# Substitutions in a nanobody designed against TsaB

The target is TsaB from Bacillota, the type 1 dimerization subunit of the tRNA (adenosine(37)-N6)-threonylcarbamoyltransferase complex.

Target sequence: MKILAVDSSAVAASAALTQDGKILGEFYSNTGLTHSQTLMPMIAGLLHSTRTPLAGVDLFAVSAGPGSFTGIRIGVASVKGLAMPGGRPCIGVSTLEAIAWNLAHLDGTVCAVMDARCHQVYNAVFRAAGGGLKRLCPDRAISIADLAEECKSYAGPLFLVGDGARLCYNSAGFQKLRPSLPPEILLYQRASGVAKAAEAAYTPGYTAGAAELMPVYLRPAQAQRALKNKKTEGKEYDCFRRRPRRIQTEGSHQKISGSQPSGVQGFRDV

Starting nanobody, numbered sequentially along the chain: DVQLQASGGGSVQAGGSLRLSCVASQNILSFFGLGWYRQVPGSQRERVALIVIDLINYAGSVEGRFTISRDNAKNSIYLQMNNLKPEDSAVYYCRAQGIDSYWGQGTQVTVSS

Every structure and binding outcome described here is computed rather than measured.

## F32W

The predicted result of F32W is a setback. In the starting design, Phe32 of CDR1 rests against target Met40 and Gly81, whereas the variant cannot be placed reliably on the target. Tryptophan is also aromatic, so the likelier problem is that its larger ring does not fit. The starting sequence remains the working design.

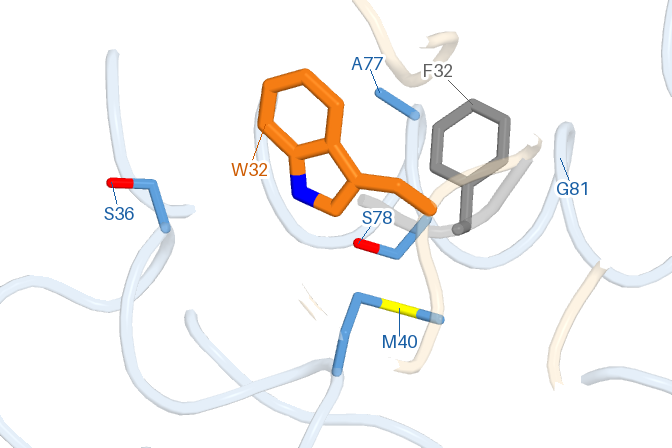
F32W overlaid on the earlier pose, with the old side chain in gray, the new one in orange and target residues, including Met40 and Gly81, in blue. Only one of the repeated predictions is pictured each time, with dashes for its possible hydrogen bonds; only those that persist from model to model count as bonds in the text.

## F32N, V52Q and D54Y

When F32N, V52Q and D54Y are made, predicted affinity slips. In the working design, Val52 of CDR2 meets target Leu54, Leu82 and Pro85, and binder Asp54 hydrogen-bonds to the backbone of target Leu54. The variant has no dependable binding mode and is dropped. Polar amides at binder positions 32 and 52 probably suit this nonpolar surface poorly, although D54Y may also contribute.

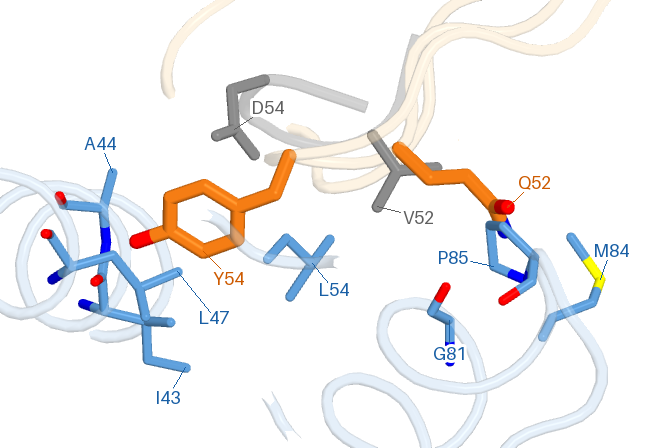
D54Y and V52Q overlaid on the earlier pose, near target Leu47, Leu54 and Pro85.

## D54T

Relative to the working design, D54T is predicted to be detrimental to binding. Besides forming its hydrogen bond, binder Asp54 lies against target Pro53. With threonine, the modelled complex becomes uncertain, suggesting that a hydroxyl on a branched side chain cannot replace the carboxylate at the target backbone. Asp54 is retained.

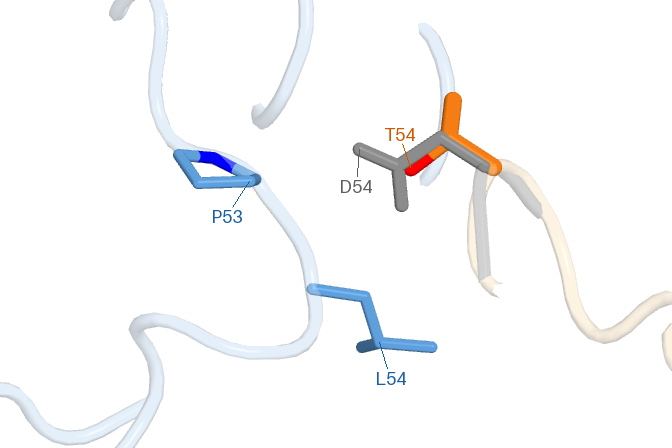
D54T overlaid on the earlier pose, beside target Pro53 and Leu54.

## S30L, L50F and N57D

The predicted result of S30L, L50F and N57D is a large improvement. Binder Ser30 only grazes target Ser36 and Met40, whereas Leu30 sits against Gln37 and Pro41. Binder Phe50 turns a marginal approach to target Met84 and Pro85 into firm contact, and Asp57 reaches Pro85, where Asn57 had no consistent partner.

The nanobody also shifts. Its Phe32 exchanges target Gly81 for Ile74 and Ser78, its framework Arg47 meets target Met84, and its Ile53 leaves target Leu54. Larger hydrophobic side chains at positions 30 and 50 plausibly bury more surface, but no single substitution can be credited. All three enter the working design.

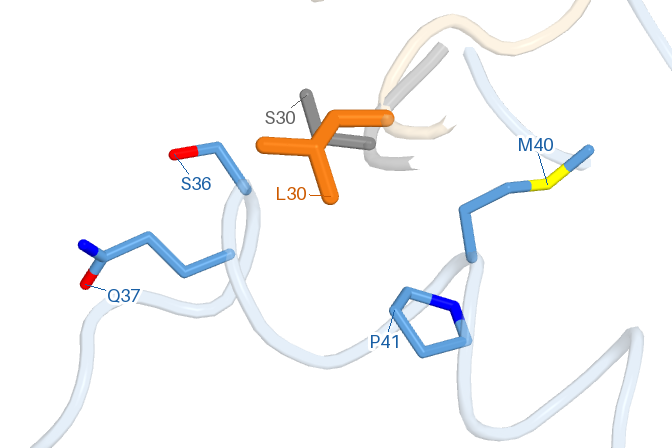
S30L beside target Ser36, Gln37, Met40 and Pro41.

## L30W, F31D and I99Y

With L30W, F31D and I99Y, predicted affinity falls sharply. In the working design, Leu30 contacts target Gln37 and Pro41, Phe31 brushes target Met40, and Ile99 of CDR3 lies against target Arg73 and Ile74. No reliable complex emerges for the variant, which is discarded. The two new aromatic rings may crowd sites that accommodate aliphatic side chains.

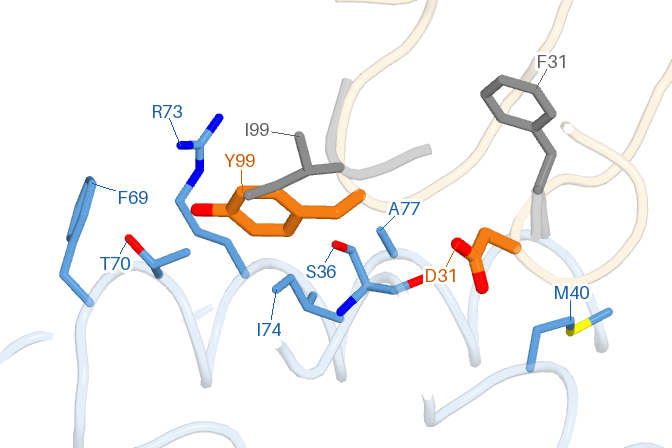
I99Y and F31D overlaid on the earlier pose, near target Met40, Arg73 and Ile74.

## L29V, F31M, F32W and G98Y

Together, L29V, F31M, F32W and G98Y are expected to be strongly detrimental to binding. Binder Leu29, Phe31 and Gly98 make only glancing contacts, but Phe32 is lodged among target Met40, Ile74, Ala77 and Ser78. The variant's placement is uncertain, and it is set aside. F32W is a natural suspect because it was unfavorable alone.

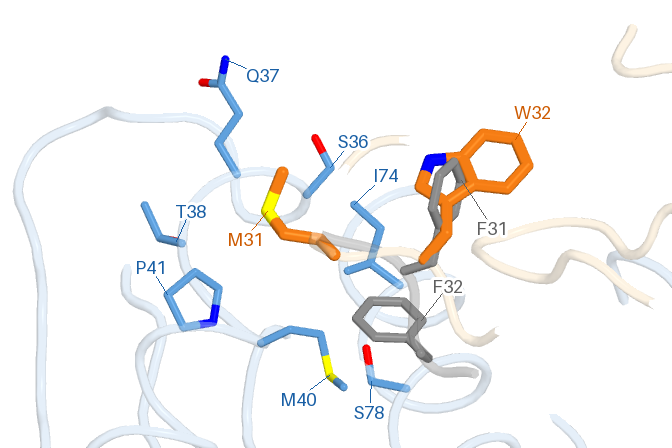
F31M and F32W near target Met40, Ile74 and Ser78.

## F31M, D54I, L55I and D100E

The computed outcome for F31M, D54I, L55I and D100E is a large setback. In the working design, Leu55 touches target Leu54 and Pro85, and Asp100 forms a salt bridge with target Arg73. The variant lacks a well-defined binding mode and is not kept. One possible cause is that the side chain of binder Ile54 cannot form the hydrogen bond made by aspartate.

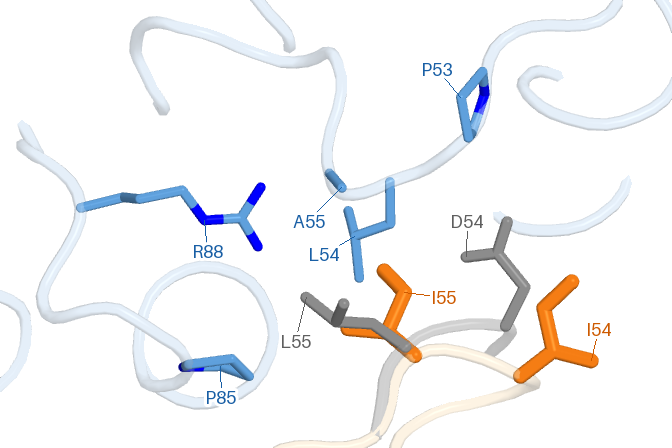
L55I and D54I overlaid on the earlier pose, near target Pro53, Leu54 and Pro85.

## F50D, D54Q and D57L

When F50D, D54Q and D57L are combined, modelled affinity drops steeply. F50D replaces the ring covering target Met84 and Pro85 with a small charged group, which is costly to bury, while D54Q lengthens and neutralizes the hydrogen-bonding side chain. Either could matter, but the complex is too uncertain to tell. The working design is unchanged.

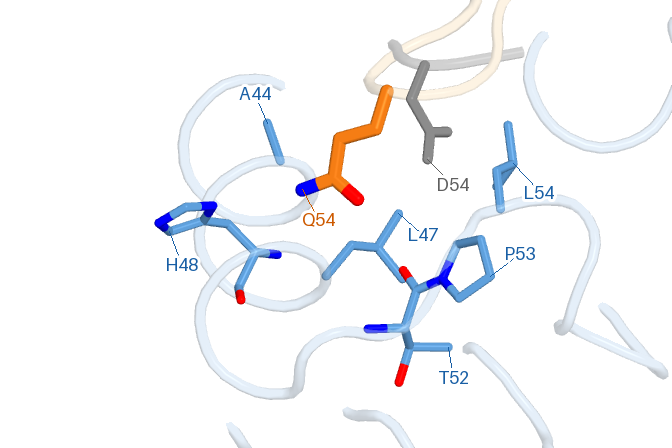
D54Q near target Leu47, Pro53 and Leu54.

## F50I, D54N and D57G

Relative to the working design, F50I, D54N and D57G are predicted to harm binding greatly. The binder loses the ring at position 50 and the side chain at 57, both of which contact target Pro85. Asparagine keeps the shape of binder Asp54 without its charge and may accept a weaker hydrogen bond. The variant finds no convincing orientation and is dropped.

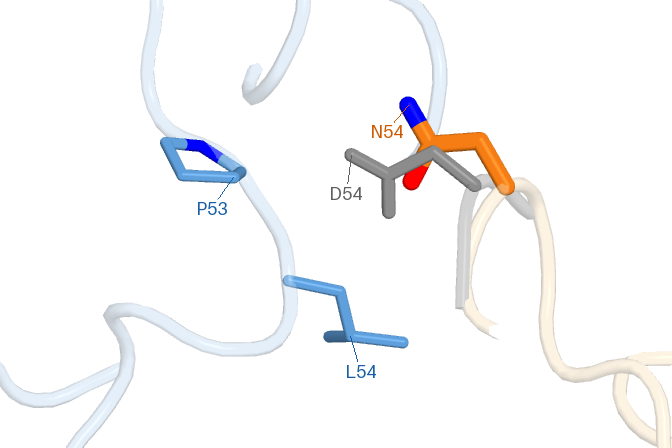
D54N overlaid on the earlier pose, beside target Pro53 and Leu54.

## F31R, F32Y and D54E

The predicted result of F31R, F32Y and D54E is a large setback. Binder Tyr32 brings a hydroxyl to a mostly nonpolar site, Glu54 extends the carboxylate by one carbon, and Arg31 adds charge near target Met40. The new contacts cannot be assigned reliably, but positions 32 and 54 may resist even conservative changes. None of these is kept.

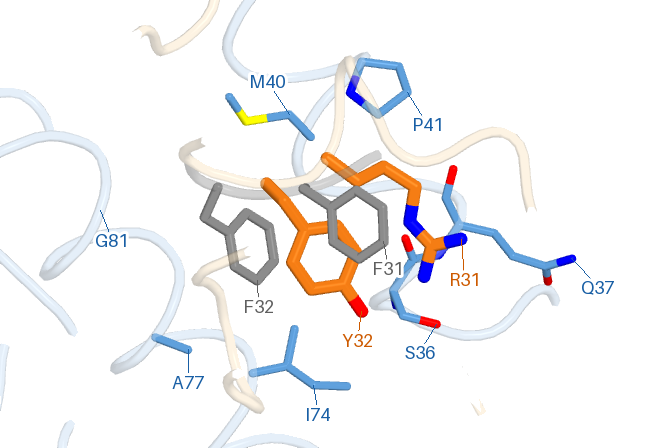
F32Y and F31R overlaid on the earlier pose, near target Met40, Ile74 and Ala77.

## F31M, I53L, L55Q and D100W

With F31M, I53L, L55Q and D100W, predicted affinity climbs. Binder Met31 remains peripheral. Binder Leu53 keeps target Met40 and Leu82 while exchanging Ala44 for Leu54, and binder Gln55 adds target Ala55 to the existing Leu54 and Pro85 contacts. Binder Trp100 gives up the salt bridge and instead lies against target Arg73, a common pairing for an indole ring.

As the nanobody shifts, its Val52 trades target Leu54 for Gly81, and its Ile99 gains target Thr70. A better overall fit may outweigh the lost charge pair, although the individual effects are unresolved. All four substitutions are carried forward.

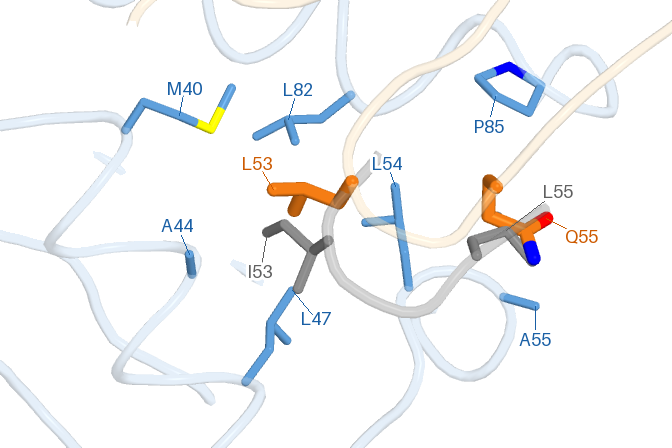
I53L and L55Q near target Met40, Leu54, Ala55, Leu82 and Pro85.

## L30S, F50L, W100G and S101A

Together, L30S, F50L, W100G and S101A are expected to be detrimental to binding. Binder Ser30 and Gly100 lose steady contact with the target, and position 101 has none before or after. Binder Leu50 keeps target Met84 and Pro85 but no longer reaches Gly81. The smaller side chains probably leave too much surface uncovered, and the working design stands.

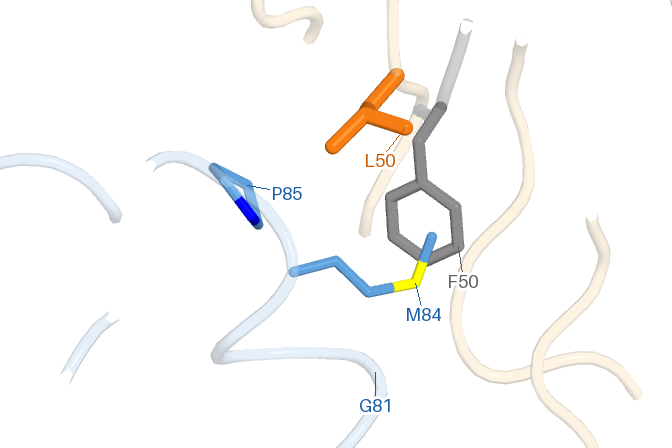
F50L beside target Gly81, Met84 and Pro85.

## L30F, D54W and Y102F

The computed outcome for L30F, D54W and Y102F is a large setback. Binder Phe30 preserves the contacts with target Gln37 and Pro41, and position 102 still has no stable partner. Binder Trp54 leans on target Leu47 in place of the backbone hydrogen bond, while its neighbors Leu53 and Gln55 lose target Leu54 and Ala55, respectively. This loosening of CDR2 is the likeliest explanation, and the variant is discarded.

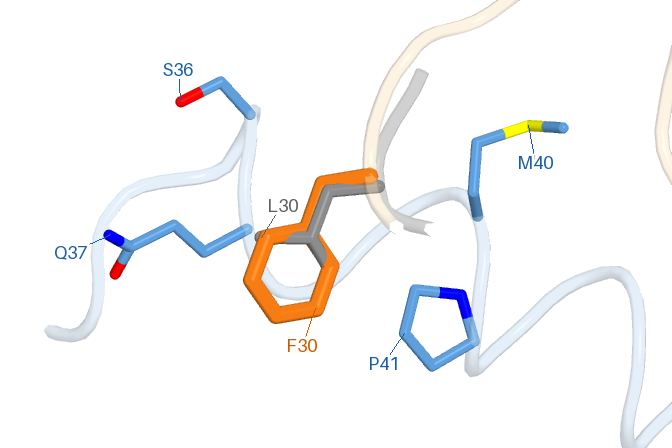
L30F beside target Ser36, Gln37, Met40 and Pro41.

## L30T, D54M and Q55I

When L30T, D54M and Q55I are made, predicted affinity falls markedly. Binder Thr30 offers less nonpolar surface to target Pro41, Met54 lacks the hydrogen-bonding carboxylate, and Ile55 puts a branched side chain where glutamine met target Leu54, Ala55 and Pro85. Any of these could contribute, as no trustworthy arrangement of the complex is found. The working design is retained.

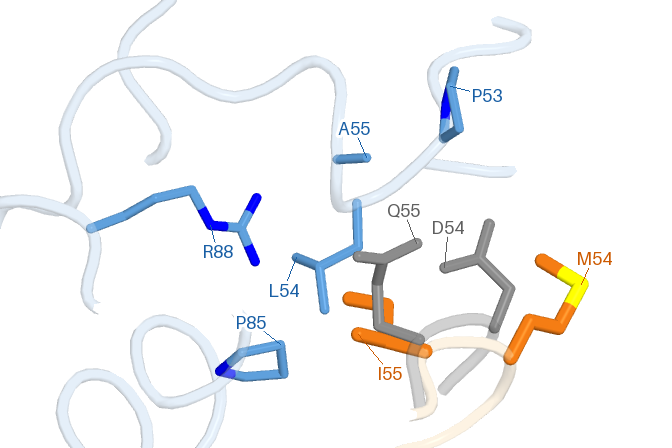
Q55I and D54M overlaid on the earlier pose, near target Leu54, Ala55 and Pro85.

## I99E

Relative to the working design, I99E is predicted to benefit binding. Binder Glu99 stays against target Arg73 and Ile74 but loses Thr70, so the contacts alone do not explain the gain. Its negative charge may complement target Arg73, although no salt bridge is modelled. I99E joins the working design.

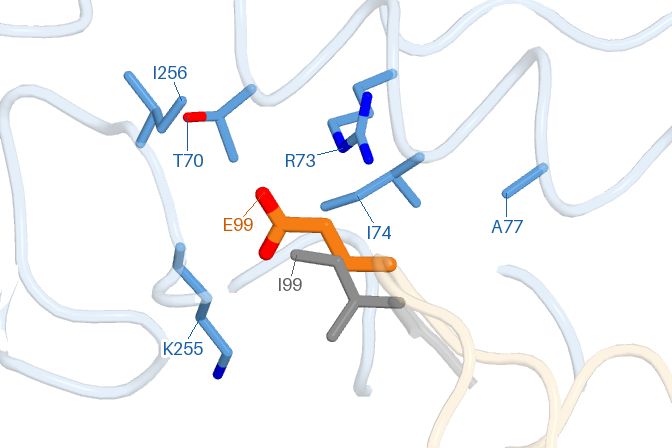
I99E near target Thr70, Arg73, Ile74 and Lys255.

## L30E, F50L, D54G and W100N

The predicted result of L30E, F50L, D54G and W100N is a large setback. In the working design, Trp100 touches target Arg73, Gln254 and Ile256, but Asn100 holds none of them. Binder Glu30 and Gly54 also disengage, and Leu50 loses target Gly81. The nanobody shifts, drawing its Phe32 away from target Leu39, Ile74 and Ala77. Binder Gln55 takes over the hydrogen bond to the target Leu54 backbone, apparently without offsetting these losses. The variant is dropped.

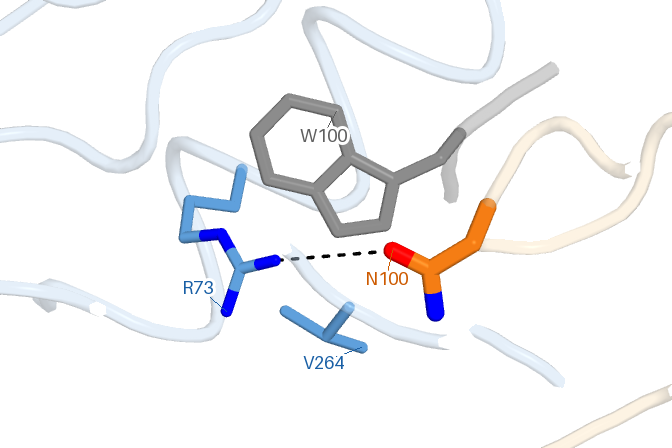
W100N near target Arg73 and Val264, with the earlier binder overlaid on the new pose.

## F50L, D54G and G98L

With F50L, D54G and G98L, modelled affinity drops sharply. Binder Leu50 retains only target Met84, and Gly54 forfeits the hydrogen bond. In the shifted complex, binder Leu98 and Gln97 reach target Ser36 and Ala77, but binder Arg47, Val52 and Glu99 lose target Met84, Gly81 and Arg73, respectively. The new CDR3 contacts seem insufficient to make up for the losses, and the variant is not kept.

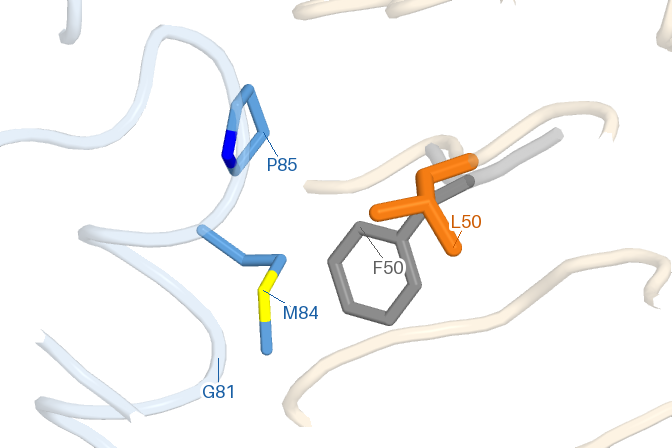
F50L beside target Gly81, Met84 and Pro85.

## The final design

The best design carries S30L, F31M, L50F, I53L, L55Q, N57D, I99E and D100W. Its interface is modelled with confidence, and its predicted binding is far better than that of the starting nanobody.

Final sequence: DVQLQASGGGSVQAGGSLRLSCVASQNILLMFGLGWYRQVPGSQRERVAFIVLDQIDYAGSVEGRFTISRDNAKNSIYLQMNNLKPEDSAVYYCRAQGEWSYWGQGTQVTVSS

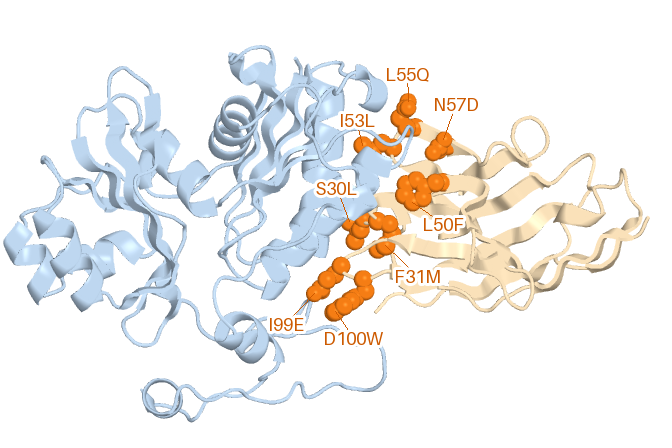
The final complex, with the target in pale blue, the binder in pale orange and side chains that differ from the start as orange spheres.

## What the predictions favor

The predictions favor a binder that covers the target's largely helical surface with closely fitted hydrophobic side chains. Binder Phe32 sits among target Leu39, Met40, Ile74, Ala77 and Ser78, with Leu30 against target Gln37 and Pro41. Binder Phe50, Val52 and Leu53 together cover target Leu54, Gly81, Leu82, Met84 and Pro85, supported by binder Arg47, Gln55 and Asp57.

They also favor aspartate at binder position 54, hydrogen-bonded to the target Leu54 backbone. Every variant replacing it fares worse, although only D54T tests it alone. Near target Arg73, glutamate is preferred to isoleucine at binder position 99, and tryptophan is accommodated at 100.

The changes to avoid are replacing binder Asp54, making position 32 larger or more polar, and shrinking positions 30, 50 or 100. Apart from F32W, D54T and I99E, these preferences are inferred from combined substitutions and are correspondingly less certain.